Student: The target is a transferase from Desulfovibrio: MGVVIVGNSGAARECYWLLRVAREADAATPPFKGFLAWQGYAGQLCELARFSLGSSEDYQPAHDDLFVIGIGKPALRLAVYTWLKALKASFYTLRHPNVYVCPSATVGEANIFQRDCAVQANASIGNANFFNGGVIVGHDAVVGDGNTFNLHTGISGHVRLGDANQVAPWCLFLEHVKVGNWNVFAPGTVVYKGCKDHCLMTGNPALIEKRYPSVKAEGGSRV

The starting minibinder is: DDEEFLEAMLEVLENMVSPDDEEAVRMLREFERLFNSGDTSPANYRKAIKLFFKAISYLVEQDQ

Computed backbone of the complex, before any changes:
């Protein structure tokens, strides 16, 4: 049984050291096995490159591999999760020893919680999310899949957040706010009213600064 | 379940690809064509996976 970290950048290096901290605190924590990356994904593992297991697209998961997706970008981490899930891979939710998760909360697979995170009562968290240091998920909040919440972001009670959102440091989502998918929030954004999909939000109070075009937003037409 | 997997990967690409990025649209259409071909061989599957990650790598570089 071993933890395989997918990624070859800063997020992957942070996952390696987080796993090491978790193992120092609890020897039952699964041991590190190695890193995987794919062809074309530029690497900055530095001295950790010696632990490479090769290319992700050629790797056959062992039955006792536990995957951690050490990728900061929401879209890329969600893509890797989707691929590994189709291969019936098993995942490990990596968390710092000081992370609080209320027993009444529900947390899916392949999540990453850096130090000082908390998940409050009856919160529901999906899969493949990255919670950087000090992120708080409030009571009864619902968070989807593949989101990145950067340093010290606060998610208030009863907030509903969809998938693949990229949230910069020091953002705050006020109670009952509803946010769709594939949105970007600039640093220090305070969200009083939510947004649907593919929006850039900035400011306090947050406003939609622009909307990102996508093939999906054009109704599935594949022109 | 290969169909669910293919649909999930396609949905990710469709959300990431701007219709104004001709190179990205071309990669998306090539990915889509591989799955519409009806070829379920392991070789075609590996080809689709490589194309998917090539497209994702391109898009990540553009999103700097």
């Amino acid at each position: 049984m071993g933890v395989v970290i997918v990624g070859n950048s800063g997020a992957a290096r942070e996952c390696y050291w987080l796993l090491r901290v978790a193992r120092e605190a609890d020897a039952a924590t699964p041991p590190f096995k190695g890193f995987l990356a794919w062809q074309g994904y530029a690497g900055q593992l530095c001295e950790l490159a010696r632990f490479s297991l090769g290319s992700s697209e050629d790797y056959q998961p062992a039955h006792d591999d536990l995957f951690v997706i050490g990728i900061g970008k929401p879209a890329l981490r969600l893509a890797v999760y989707t691929w590994l899930k189709a291969l019936k891979a098993s995942f490990y939710t990596l968390r710092h020893p000081n992370v609080y998760v209320c027993p009444s909360a529900t947390v899916g697979e392949a999540n990453i919680f850096q130090r000082d995170c908390a998940v409050q009562a009856n919160a529901s968290i999906g899969n493949a999310n990255f919670f950087n240091g000090g992120v708080i998920v409030g009571h009864d909040a619902v968070v989807g899949d593949g989101n990145t919440f950067n340093l010290h972001t606060g998610i208030s009670g009863h907030v509903r957040l969809g998938d693949a959102n990229q949230v910069a440091p020091w953002c705050l989502f006020l109670e009952h706010v509803k946010v769709g998918n594939w949105n970007v929030f600039a640093p220090g954004t305070v969200v009083y009213k939510g947004c649907k999909d593919h929006c850039l939000m900035t400011g306090n109070p947050a406003l939609i600064e622009k909307r990102y075009p996508s093939v999906k937003a054009e109704g599935g037409s594949r022109v | 379940d290969d169909e669910e997997f293919l649909e999930a990967m396609l949905e990710v690409l469709e959300n990431m690809v701007s219709p104004d990025d001709e190179e990205a649209v071309r990669m998306l259409r090539e990915f889509e064509r591989l799955f519409n071909s009806g070829d379920t061989s392991p070789a075609n599957y590996r080809k689709a996976i490589k194309l998917f990650f090539k497209a994702i790598s391109y898009l990540v570089e553009q999103d700097q």

All structures and binding outcomes here are computed, not measured.

The first design makes F52W and I56Y. In the binder's third helix, Phe52 rests on target Ala79, and Ile56 on Leu76 and Ala79. Is it correct that this design outperforms the start in predicted binding?

Tutor: Incorrect; it underperforms badly, with no reliable pose. Larger rings may not fit against this target helix, though either replacement could be responsible.

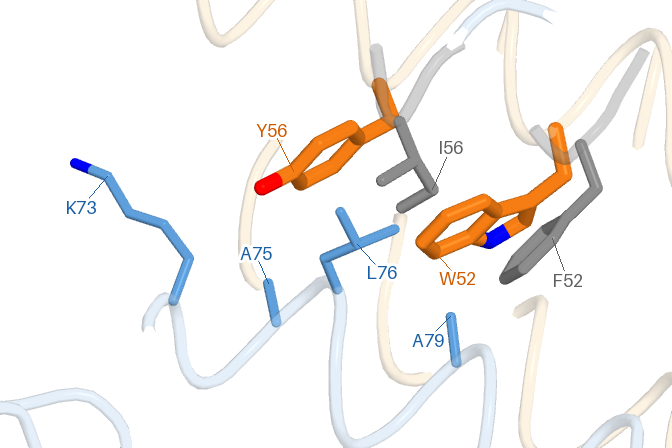
F52W and I56Y near target Leu76 and Ala79, with old side chains gray, new ones orange and target residues blue. Dashes in these pictures mark polar contacts in a single prediction; only those that persist from model to model count as bonds in the text.

Student: Binder Asn15, in the first helix, touches target Trp182, His198 and Lys216, hydrogen-bonding to His198. Would N15D be a gain or a loss?

Tutor: A predicted loss. Aspartate hydrogen-bonds to Trp182 and His198 and forms a salt bridge with Lys216, but stops packing on His198. Perhaps partly burying a charge costs more than those bonds repay.

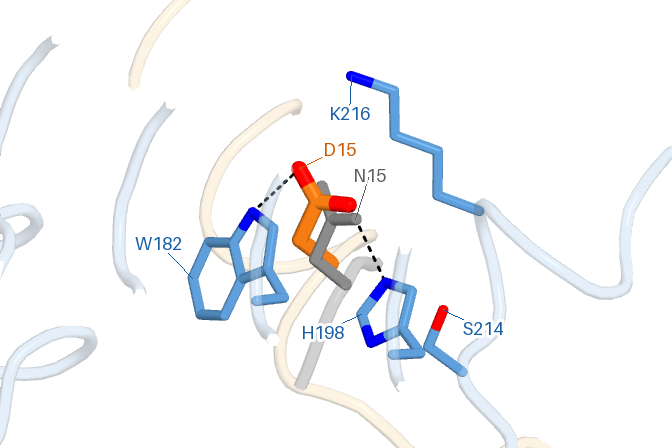
N15D with target Trp182, His198 and Lys216.

Student: Binder Leu28, in the second helix, contacts target Val215, while Ile56 meets Leu76 and Ala79. Assess whether L28V with I56H is likely to gain or lose affinity.

Tutor: Likely to lose a great deal; no dependable pose emerges. Valine shortens one hydrophobic contact and histidine makes another polar, and either could hurt.

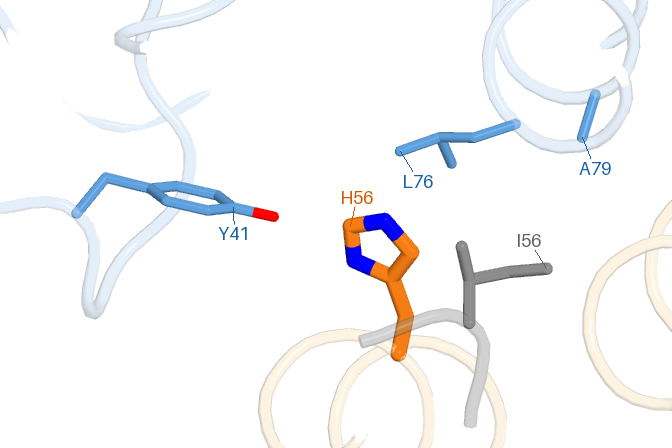
I56H with target Tyr41, Leu76 and Ala79.

Student: Binder Phe52 lies on target Ala79, and binder Asp63 forms a salt bridge with target Lys73. Do F52K and D63S leave affinity intact?

Tutor: No, predicted affinity drops sharply, and the binder's placement becomes uncertain. The cause may be charge on a nonpolar patch, removal of the ion pair, or both.

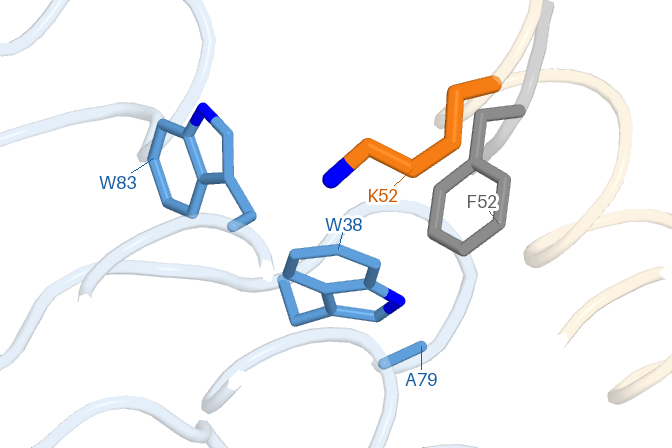
F52K with target Trp38, Ala79 and Trp83.

Student: Binder Asp1 grazes target Lys88, and binder Glu32 leans on target Arg222. Rate D1V with E32F as positive, negative or null for affinity.

Tutor: Null, most likely, by the prediction. Val1 only brushes Ala86, and Phe32 finds no lasting partner, so the old contacts seem dispensable. The start remains the running best.

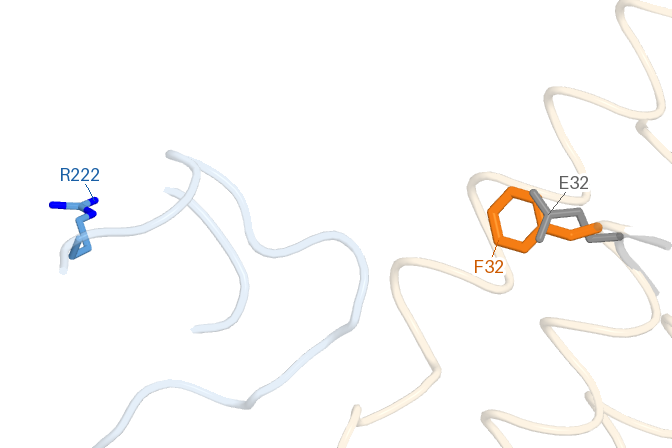
E32F with target Arg222.

Student: Next come E4D and E14L in the first helix. Binder Glu4 has no stable contact. Glu14 pairs its backbone with target Val215 and Lys216, packs on Lys216 and forms a salt bridge with Arg222. Would this design outcompete the running best?

Tutor: Yes, by a wide predicted margin, and it becomes the running best. Asp4 has no steady partner either. Leu14 gives up the salt bridge but keeps the backbone bonds and packing. Elsewhere, binder Asp2 and Phe5 engage target Lys88, and binder Met9 reaches Ala86. Leucine may suit the hydrocarbon stretch of Lys216 and help seat the helix, but neither replacement is tested alone.

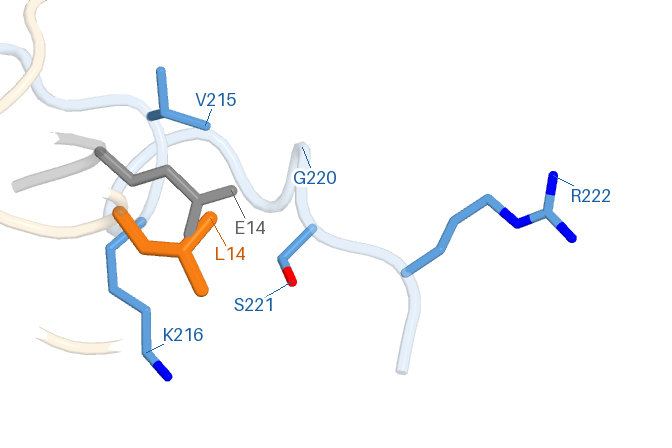
E14L with target Val215, Lys216 and Arg222.

Student: Binder Glu32 now hydrogen-bonds to target Ser221 and the Arg222 backbone. Binder Phe53 sits against target Trp38, Ser56, Glu57 and Trp83. Is it correct that E32R with F53Y outperforms the running best?

Tutor: Correct, in the prediction, so both are carried forward. Arg32 bonds to the Gly220 backbone and touches Val223. Tyr53 keeps the ring's contacts and adds hydrogen bonds to Ser56 and the Glu57 backbone, although binder Phe52 leaves Thr82. A hydroxyl plausibly suits this aromatic site's polar rim, but the credit may be shared.

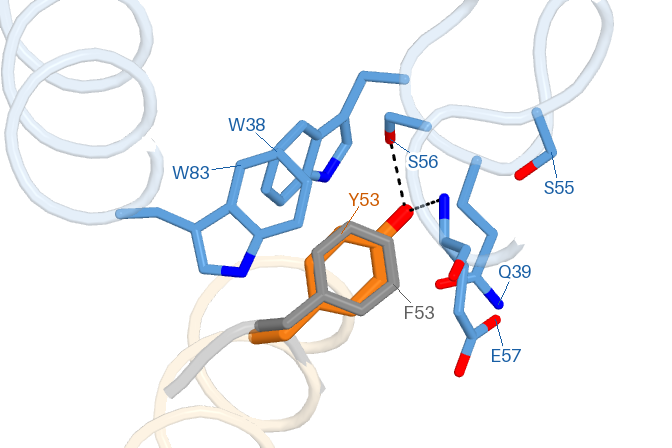
F53Y with target Trp38, Ser56, Glu57 and Trp83.

Student: Binder Ala8 skims target Thr82, and binder Met9 nestles against Thr82, Trp83 and Ala86. Would A8S with M9F be a gain or a loss?

Tutor: A large predicted loss, without a trustworthy pose. A rigid ring may not fit where flexible methionine does, and serine may weaken the helix.

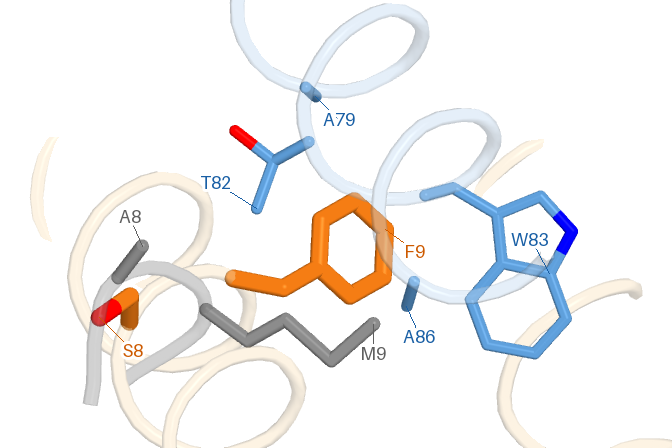
A8S and M9F with target Thr82, Trp83 and Ala86.

Student: The binder's last residue, Gln64, touches target Tyr41. Assess whether Q64E is likely to gain or lose affinity.

Tutor: Likely neither; predicted affinity holds. Glutamate, similar in shape, still touches Tyr41. The running best keeps glutamine.

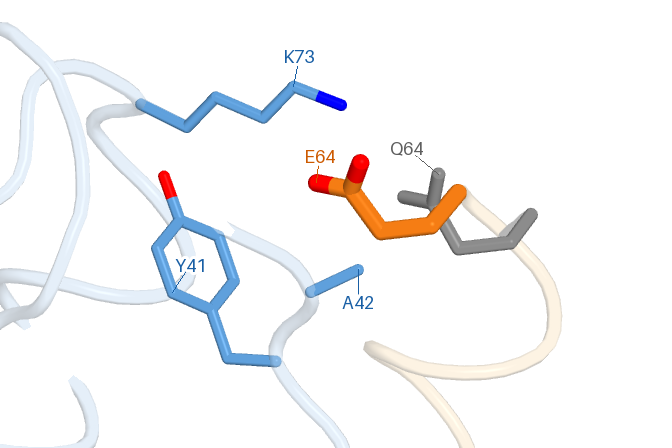
Q64E with target Tyr41, Ala42 and Lys73.

Student: Binder Glu3 makes no steady contact with the target. Does E3Q leave affinity intact?

Tutor: No, predicted affinity actually increases, giving a new running best. Gln3 also lacks a partner, but far away, binder Ser57 bonds to the target's Gln39 backbone, and binder Gln64 bonds to and packs on Ala42. Removing a charge from an acidic stretch might help, though the local contacts don't explain the gain.

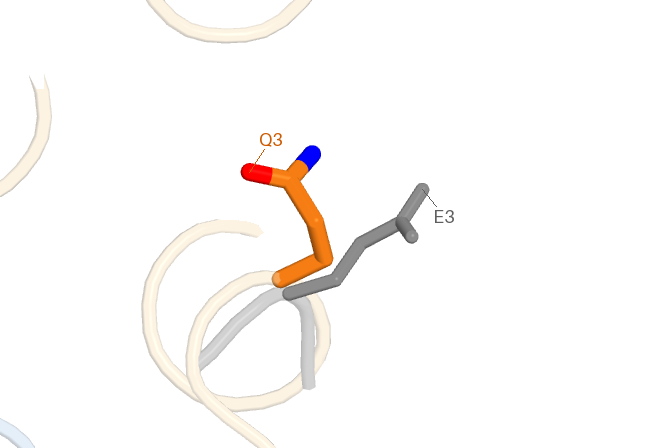
E3Q, with no target residue near enough to draw.

Student: Binder Glu11 forms a salt bridge with target Lys216. Rate E11D as positive, negative or null.

Tutor: Null, most likely. The shorter acid keeps the modelled salt bridge, so either length seems to serve. Glu11 stays.

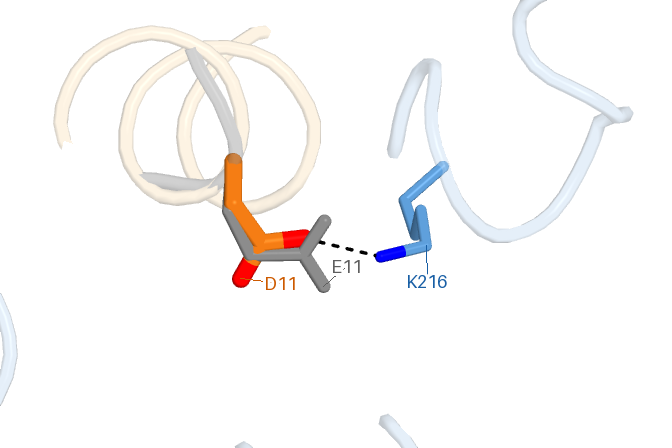
E11D with target Lys216.

Student: Binder Phe5 packs against target Lys85, Ala86 and Lys88. Binder Tyr53 lies by Trp38 and Trp83, hydrogen-bonding to target Ser56 and the Gln39 and Glu57 backbones. Would F5Y with Y53F outcompete the running best?

Tutor: No, it is predicted to lose. Tyr5 keeps the same partners, whereas Phe53 loses those hydrogen bonds and its Gln39 contact. Binder Met9, Ser57 and Val60 also shed contacts, while Phe52 regains Thr82. This fits a useful hydroxyl at position 53, without isolating it.

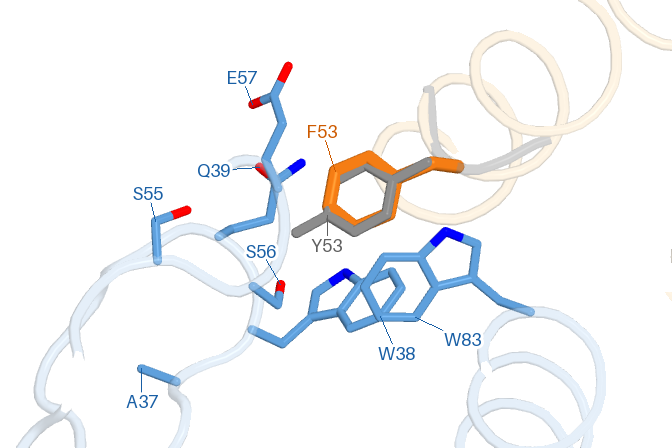
Y53F with target Trp38, Gln39, Ser56, Glu57 and Trp83.

Student: Now F5N and P19E. Binder Phe5 has those same partners, and Pro19, in a binder loop, covers target Pro213, Ser214, Val215 and Glu218. Is it correct that this design outperforms the running best?

Tutor: Incorrect; predicted performance is on par, and neither replacement is kept. Asn5 touches only Ala86. Glu19 retains Val215 and Glu218, bringing like charges together. Binder Met9 leaves Trp83, while Phe52 reaches Thr82. The reduced packing has no evident cost, so both positions may be tolerant.

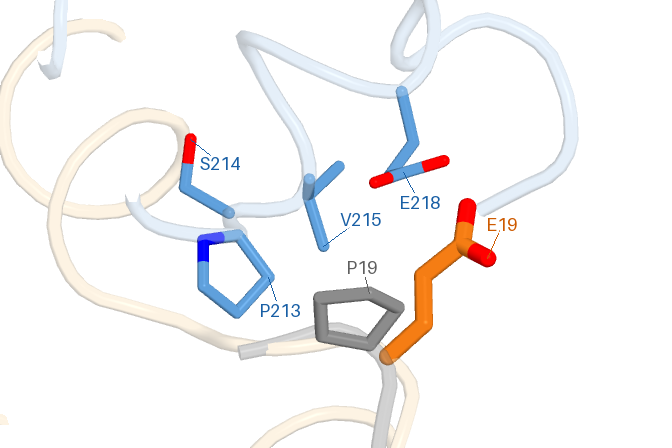
P19E with target Pro213, Ser214, Val215 and Glu218.

Student: Binder Met9 contacts target Thr82, Trp83 and Ala86, and binder Val12 contacts Leu78 and Ala79. Would M9Y with V12N be a gain or a loss?

Tutor: A heavy predicted loss, with no convincing pose. A ring at position 9 may again crowd the target helix, or asparagine may be too polar beside Leu78.

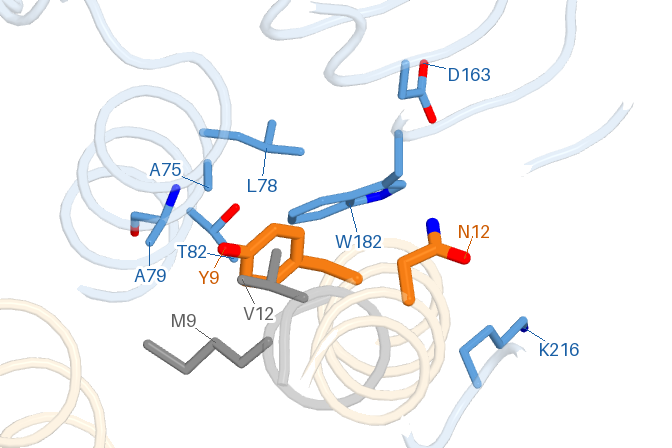
M9Y and V12N laid onto the earlier design's pose, near target Leu78, Ala79 and Thr82.

Student: Binder Glu61 is only lightly in touch with target Gly40. Assess whether E61Q is likely to gain or lose affinity.

Tutor: Likely neither, according to the prediction, so Glu61 stays. Glutamine is just as peripheral, and binder Arg32 loses its bond to Gly220 without apparent penalty.

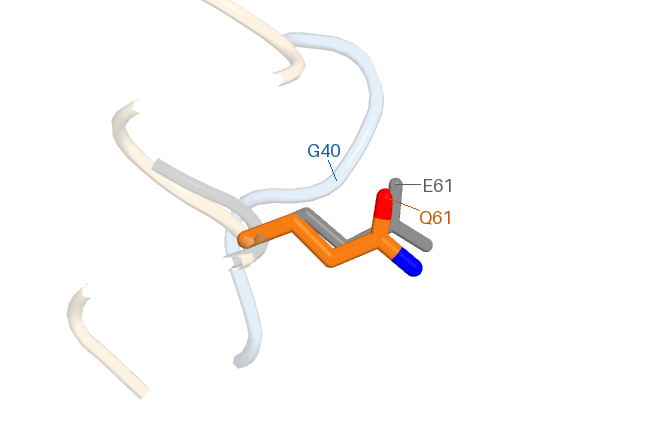
E61Q with target Gly40.

Student: Which design is best overall, and what does this target want?

Tutor: The best carries E3Q, E4D, E14L, E32R and F53Y. It has a confidently modelled interface and is predicted to bind far better than the start: DDQDFLEAMLEVLLNMVSPDDEEAVRMLREFRRLFNSGDTSPANYRKAIKLFYKAISYLVEQDQ

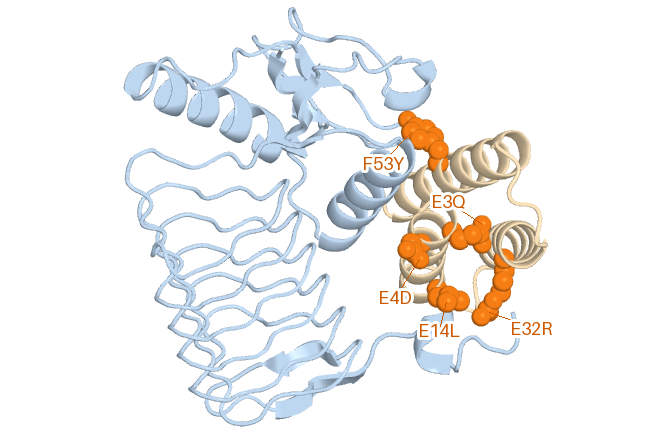
The final complex, with the target pale blue, the binder pale orange and the changed side chains as orange spheres.

Tutor: The predictions favor hydrophobic side chains fitted to the target helix spanning Ala75 to Leu87, supplied by binder Met9, Val12, Met16, Phe52 and Ile56. Every design that puts larger rings or polar groups at 9, 12, 52 or 56 fares far worse, though always with two replacements at once.

Near target Val215 and Lys216, the favored design pairs backbones through binder Leu14 and Val17, packs Leu28 on Val215 and offers an acid at 11. Position 15, beside target Trp182 and His198, prefers neutral asparagine to aspartate. Beside target Trp38 and Trp83, tyrosine at 53 appears best, combining a ring with hydrogen bonds, while binder Asp63 pairs with target Lys73.

Binder positions 1, 5, 19, 32, 61 and 64 look more forgiving, and neutral glutamine is favored at 3. Above all, the predictions favor keeping the hydrophobic center free of extra bulk and charge, with polar bonds around its rim.